# Designing a minibinder against an acyl-CoA dehydrogenase

The binder covers a mostly helical surface of an acyl-CoA dehydrogenase from Pseudomonadaceae, where small and hydrophobic side chains lie among charged ones, many of them arginines. All structures and binding outcomes here come from computation rather than measurement.

Target sequence: MTDLSSATHAELTFAEGILAQLRAQLPQDSRARDPLVIAAVGDLQVRLAAARALTRDSTADHEPLRQIQARLAADHARQLADELQREWLAGAPAPRQAGPTARDLRRLLGEHHLTTLD

Starting binder, 69 residues: GEEEEEEEEAEKIVRDAVDEIFEEAEENGGFGFFFKFNYRWIGKNLIEVFSDSPVLVRAAFRVLSELAQ

A model of the two together, with the target as the first chain:
């Protein structure tokens, strides 16, 4: 699958949109004072920052490991965004990007580490 | 050499993420307060995201140790 970069971008764009909607709506919602809600929004922000850092830089497009790491991070952020959308926002869920599963991606990372250790 | 370059790249990735988190925290008052007082929580979440990469985890520990002084 050579579309990891496109799928990563799509998942990040969706999750960033959810974060923006949460930031616009939650200050007006008395339930947003719940420390668990504040922490979950912060967690989404951290996941997005990490995923964007993995995708930034032209070398990420040329390093298969960075592309896999970025996709895993983007999927991780998207998973939380979906949960927050269901709980706090009135939107229809968007379909996930097709492609390898997180398990498949982690297996590829493990195989690469073993090969480079040889 | 190659290992040193990989670690420098990993550190740059982690520093870029941390810089973005703190910039957004400063711009968002409520969340800025939370992150300003919970740098260990930021570290825990970053390490969790990077957990599939030993080089990124090591870089995260180095960067976060510098911030904690």
């Amino acid at each position: 699958m050579t579309d990891l970069s496109s799928a990563t971008h799509a998942e990040l764009t969706f999750a960033e949109g959810i974060l923006a909607q949460l930031r616009a709506q939650l200050p007006q919602d008395s339930r947003a004072r719940d420390p668990l809600v504040i922490a979950a929004v912060g967690d989404l922000q951290v996941r997005l920052a990490a995923a964007r850092a993995l995708t930034r830089d032209s070398t990420a497009d040329h390093e298969p490991l960075r592309q896999i790491q970025a996709r895993l991070a983007a999927d991780h952020a998207r998973q939380l965004a979906d949960e927050l959308q269901r709980e706090w926002l009135a939107g229809a869920p968007a379909p996930r990007q097709a492609g390898p599963t997180a398990r498949d991606l982690r297996r590829l990372l493990g195989e690469h580490h073993l090969t480079t250790l040889d | 050499g190659e290992e040193e370059e990989e670690e420098e790249e990993a550190e740059k990735i982690v520093r870029d993420a941390v810089d973005e988190i703190f910039e957004e925290a400063e711009e968002n008052g409520g969340f800025g307060f939370f992150f300003k007082f919970n740098y260990r929580w930021i570290g825990k979440n970053l390490i969790e995201v990077f957990s599939d990469s030993p080089v990124l985890v090591r870089a995260a520990f180095r960067v976060l140790s510098e911030l904690a002084q």

Each round mutates the baseline, the best design so far. Mutations are always in the binder, while three-letter names refer to the target unless marked otherwise.

1. What happens on changing alanine 17 to lysine, asparagine 45 to glutamate and aspartate 52 to proline? Predicted binding is much weaker, with no reliable pose. In the baseline these positions meet Ala49, Val46 and Arg106 respectively, the last through a salt bridge. Burying new charges could be costly, but no single mutation can be blamed.

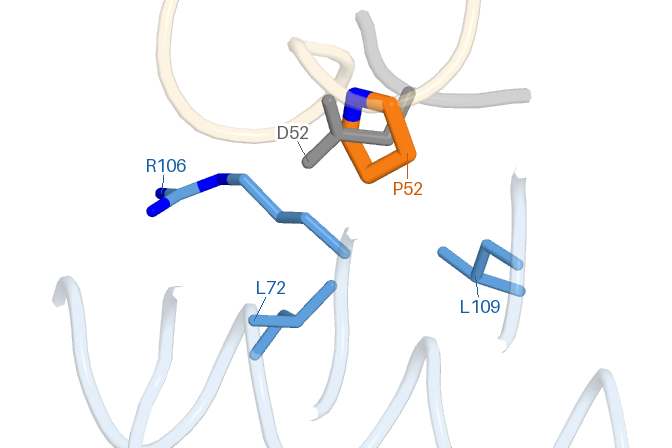
Aspartate 52 to proline near Arg106 and Leu109, with the old side chain gray, the new one orange and target residues blue. Only one of the repeated predictions is pictured each time, with dashes for its possible hydrogen bonds; some don't hold up in repeat predictions, and the text doesn't count them.

2. How about glutamate 9 to aspartate, glutamate 24 to glutamine and aspartate 52 to proline? Computed binding is essentially unchanged, and the baseline stays. Position 9 hardly touches the target either way. Position 24 gives up salt bridges to Arg23 and Arg52 but still hydrogen-bonds to Gln45, and loop position 52 loses Arg106. These bridges appear dispensable.

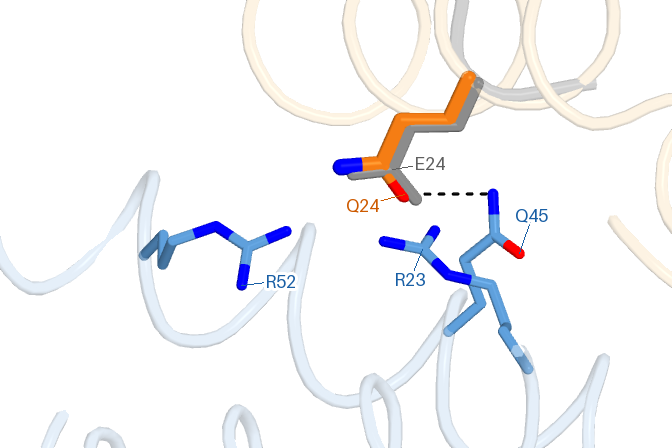
Glutamate 24 to glutamine beside Arg23, Gln45 and Arg52.

3. What follows from isoleucine 21 to lysine, phenylalanine 50 to glutamate and aspartate 52 to asparagine? The modelled interaction gets far weaker, and the binder finds no convincing placement. The isoleucine covered Val46 and Ala49, and the phenylalanine covered Ala50 and Leu54. Charges probably suit this nonpolar strip poorly.

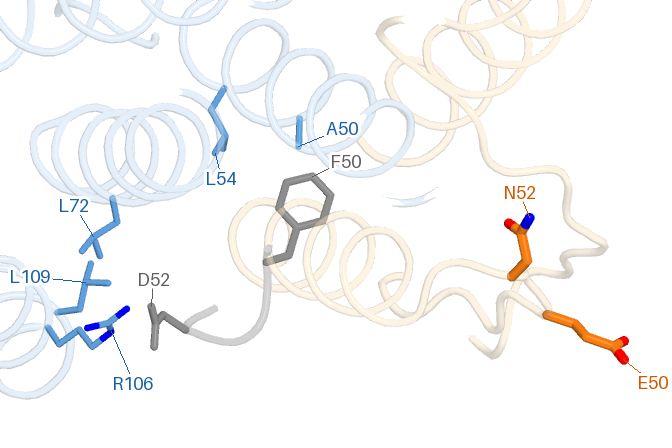
Phenylalanine 50 to glutamate and aspartate 52 to asparagine, laid onto the earlier pose near Ala50, Leu54 and Arg106.

4. Where do alanine 17 to phenylalanine and asparagine 28 to aspartate lead? This is expected to be a much weaker binder, with no dependable pose. The asparagine only grazed Arg23, whereas the alanine sat against Ala49, where a ring may not fit.

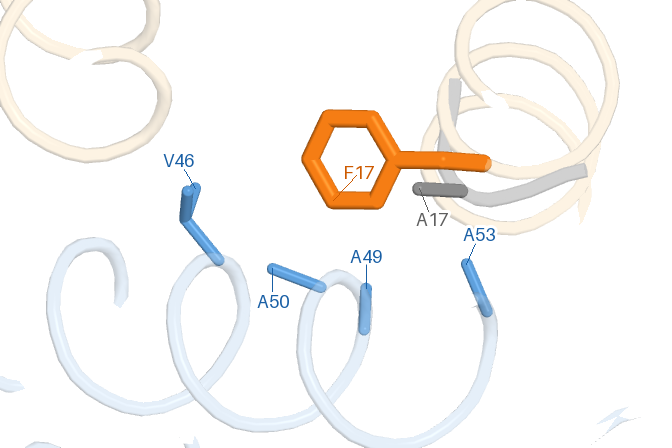
Alanine 17 to phenylalanine beside Val46, Ala49, Ala50 and Ala53.

5. And asparagine 28 to tyrosine with asparagine 45 to lysine? Predicted binding is stronger, and both mutations enter the baseline. The tyrosine, on the first helix, lies against Arg23. The lysine, on the second, keeps the Val46 contact and adds a salt bridge to Asp43, despite nearby Arg47. Either could explain the gain.

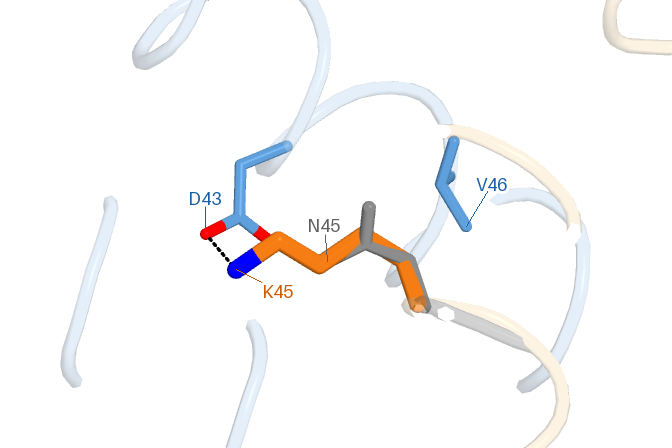
Asparagine 45 to lysine beside Asp43 and Val46.

6. What comes of glutamate 24 to leucine and phenylalanine 33 to glutamate? Computed binding goes down. Leucine drops the Arg23 salt bridge and only brushes its polar neighbors, while loop position 33 has no lasting contact in either form. Since glutamine was tolerated, position 24 may need polarity more than charge.

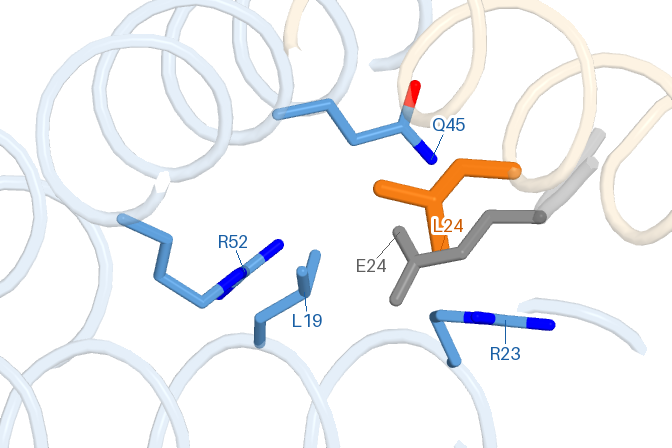
Glutamate 24 to leucine near Arg23, Gln45 and Arg52.

7. How does the binder take glutamate 9 to aspartate and isoleucine 21 to glutamate? The pair is computed to be strongly unfavorable. The aspartate, tolerated in round 2, still just skims Arg66, so suspicion falls on position 21. Its glutamate hydrogen-bonds to Gln45 and the Val46 backbone but leaves Ala49, probably poor payment for burying a charge.

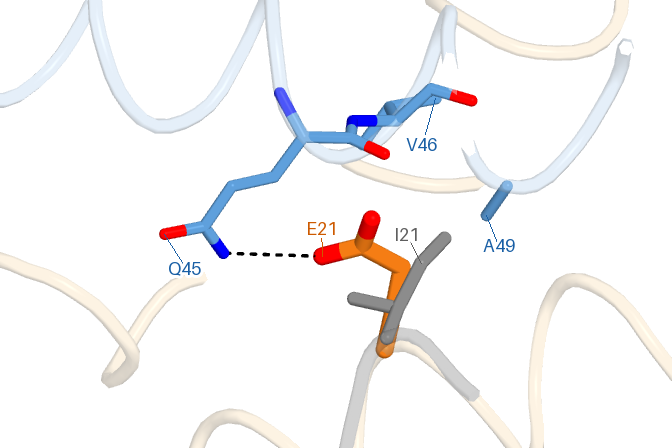
Isoleucine 21 to glutamate among Gln45, Val46 and Ala49.

8. What of tryptophan 41 to phenylalanine, valine 49 to isoleucine and glutamate 66 to lysine? The modelled interaction gets stronger, and all three carry forward. Isoleucine keeps Arg47 and Ala50 and trades Ala73 for Val46. Position 41 loses steady contact with Gly42 and Asp43, and position 66 has none either way. Elsewhere, binder Glu6 gains His62 and Arg66, and binder Glu9 reaches the Thr59 backbone. The credit cannot be divided.

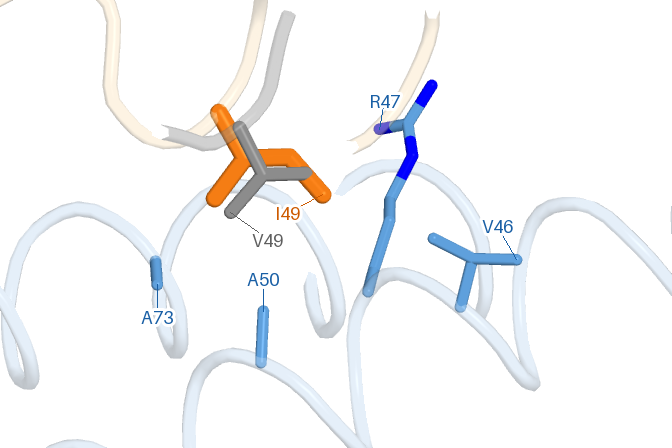
Valine 49 to isoleucine among Val46, Arg47, Ala50 and Ala73.

9. What do alanine 17 to glutamate, tyrosine 28 to proline and aspartate 52 to leucine do? Predicted binding is far weaker. The glutamate forms salt bridges to Arg52 and Arg56, but the pose shifts and binder Glu9 lets go of Thr59. Proline loses Arg23 and may distort its helix, and leucine loses Arg106. Again, position 17 may have little room.

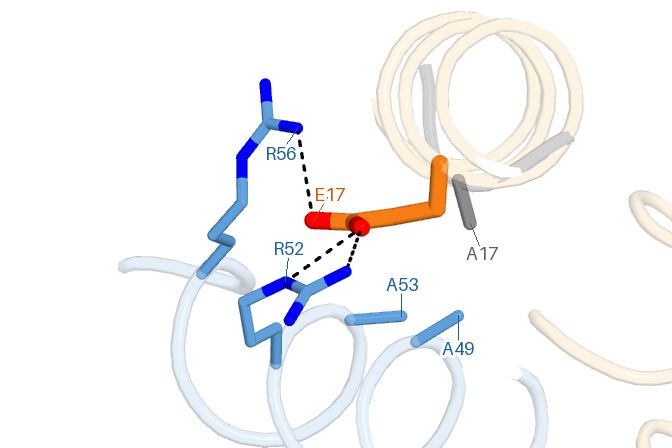
Alanine 17 to glutamate near Ala49, Arg52 and Arg56, with the old binder laid onto the new pose.

10. How do isoleucine 13 to arginine and glutamate 24 to leucine fare? Computed binding goes down sharply. Arginine hydrogen-bonds to the Ala53 backbone, but abandons Leu54 and Asp57 and brings positive charge close to Arg66. Leucine again forfeits salt bridges. Lost hydrophobic packing and repulsion plausibly contribute.

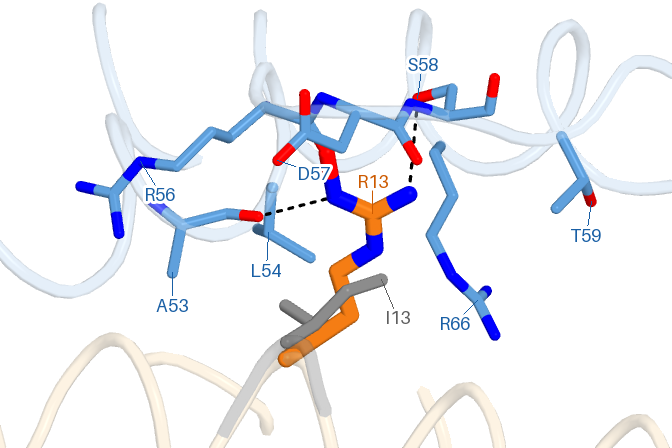
Isoleucine 13 to arginine near Ala53, Leu54, Asp57 and Arg66.

11. Suppose we change glutamate 9 to glutamine and serine 53 to tyrosine? The result is expected to be a weaker binder. Glutamine turns to Asp57, giving up hydrogen bonds to Thr59 and His62 and a salt bridge to Arg66. Tyrosine swaps a Gln69 hydrogen bond for packing against Leu65, Arg66 and Gln69. The lost polar network is a likely cost.

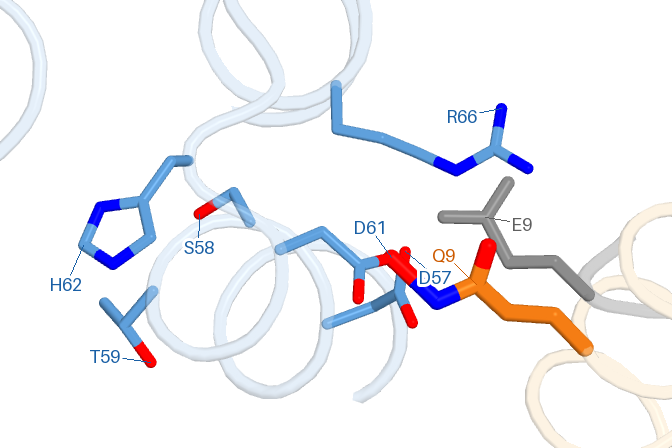
Glutamate 9 to glutamine near Asp57, Thr59, His62 and Arg66.

12. What about isoleucine 21 to leucine, phenylalanine 22 to glutamate and alanine 68 to methionine? Computed binding goes up, and this becomes the baseline. Leucine stays on Val46 and Ala49 and also reaches Gln45, perhaps fitting better while remaining nonpolar. The other two make no stable target contact, though they could act through the binder's fold.

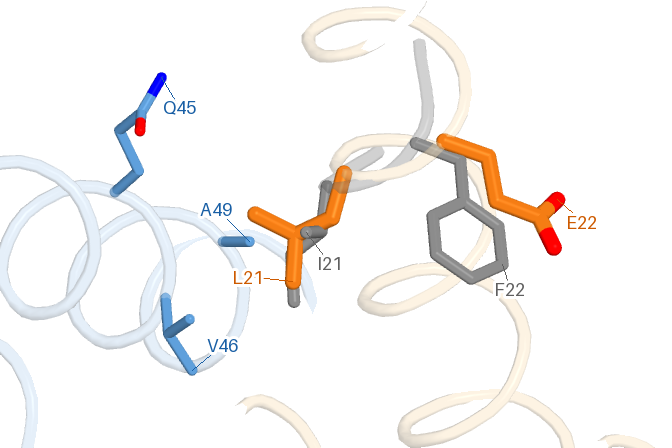
Isoleucine 21 to leucine and phenylalanine 22 to glutamate, with Gln45, Val46 and Ala49.

13. What results from phenylalanine 41 to glutamine and phenylalanine 50 to leucine? The modelled interaction gets weaker. In the current baseline, the ring at 41 does rest on Gly42 and Asp43, and glutamine loses both. Leucine leaves Ala50 and scarcely reaches Leu54. Broad rings may cover these shallow patches better.

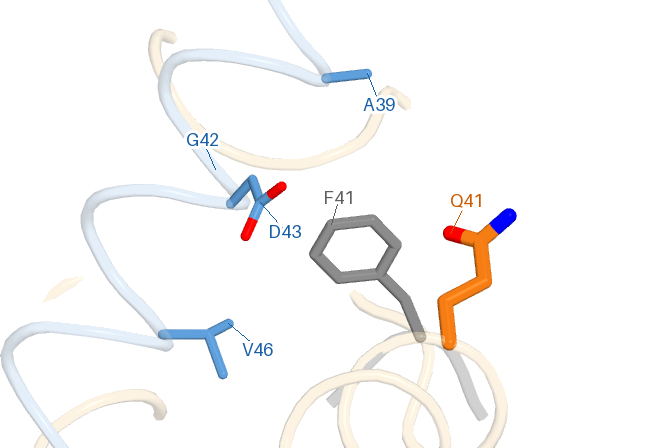
Phenylalanine 41 to glutamine beside Gly42 and Asp43.

14. Do glutamate 6 to alanine and glutamate 20 to isoleucine matter? Predicted binding holds about level, so neither is kept. Alanine loses His62 and Arg66, while isoleucine exchanges salt bridges to Arg52 and Arg56 for packing on Ala49 and Arg52. Either the bridges add little or the packing compensates.

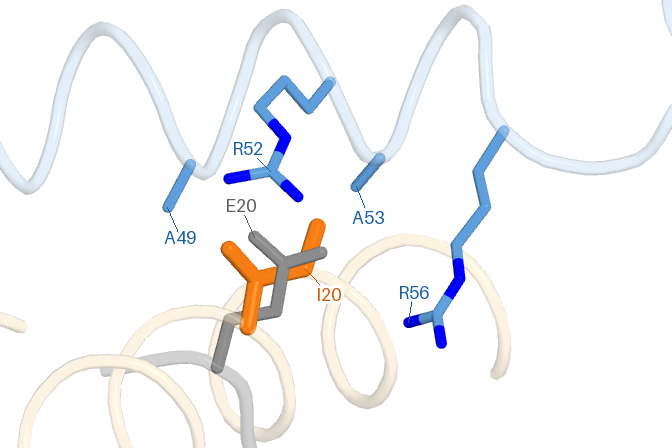
Glutamate 20 to isoleucine near Ala49, Arg52 and Arg56.

15. What if we change glutamate 6 to valine, glutamate 9 to isoleucine and leucine 56 to phenylalanine? The combination is computed to be unfavorable. The new ring on the third helix meets Leu54 and Gln69, but both glutamates' polar contacts vanish. Losing position 6 was tolerated in round 14, which points tentatively to position 9.

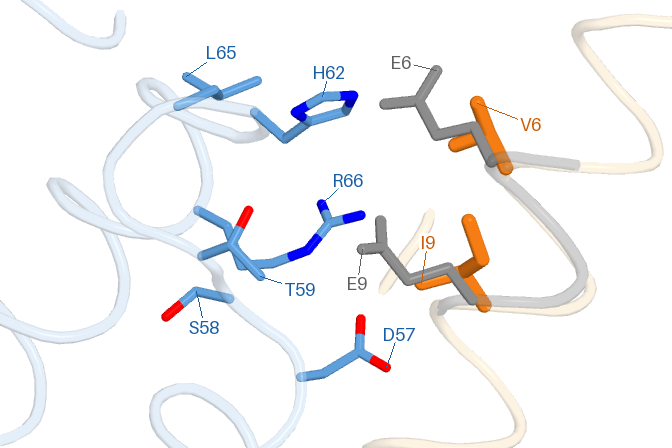
Glutamate 6 to valine and glutamate 9 to isoleucine near Thr59, His62 and Arg66.

16. And glutamate 2 to arginine, glutamate 24 to tyrosine and phenylalanine 50 to leucine? Predicted binding is weaker. Arginine merely grazes the target's C-terminus, tyrosine makes only glancing contact with Arg23 and Arg52, and leucine again leaves Ala50. The last two losses echo rounds 6 and 13.

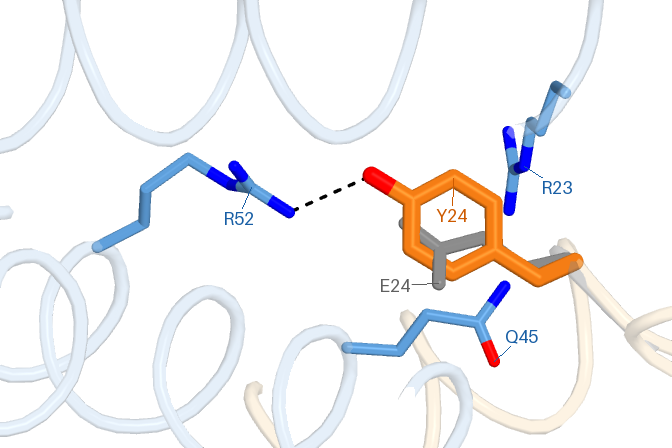
Glutamate 24 to tyrosine beside Arg23, Gln45 and Arg52.

17. What becomes of the binder with phenylalanine 33 to arginine, lysine 45 to arginine and leucine 56 to valine? Computed binding goes down steeply, and no trustworthy pose remains. The phenylalanine rested on Gln45, the lysine paired with Asp43, and the leucine was peripheral. Arginine preserves the charge at 45, and the contacts do not reveal the cause.

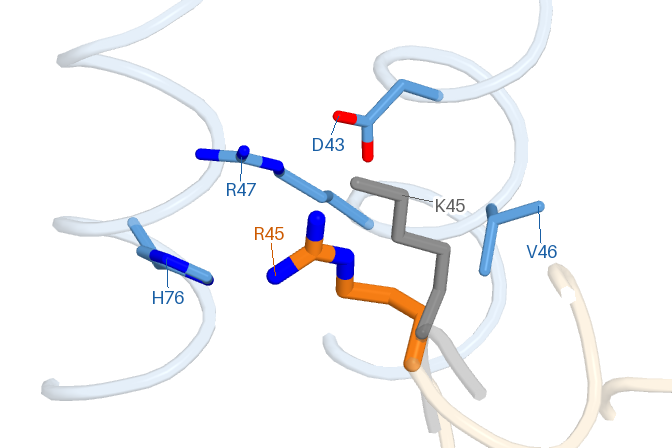
Lysine 45 to arginine near Asp43, Val46 and Arg47.

The best design is that of round 12, which includes the mutations from rounds 5 and 8. Its predicted binding is much stronger than the starting binder's, and its interface is modelled with confidence.

Final binder: GEEEEEEEEAEKIVRDAVDELEEEAEEYGGFGFFFKFNYRFIGKKLIEIFSDSPVLVRAAFRVLSKLMQ

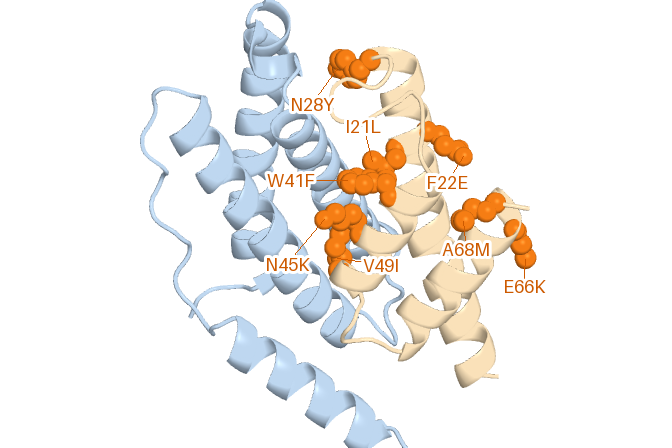
The final complex, with the target pale blue, the binder pale orange and side chains that differ from the start as orange spheres.

What does this target want? Although no mutation is tested alone, the predictions favor nonpolar cover for the strip from Val46 to Leu54: binder Ile13, Leu21, Leu46, Ile49 and Phe50, with a small residue, alanine, at 17. Around that core they favor binder Phe41 over Gly42, binder Lys45 beside Asp43, binder Tyr28 against Arg23, binder Glu9 at Thr59, His62 and Arg66, and a polar side chain at 24. The salt bridges from binder positions 6, 20 and 52 look negotiable. The predictions disfavor charges at binder positions 13, 17, 21 and 50, bulk at 17 and a smaller side chain at 50.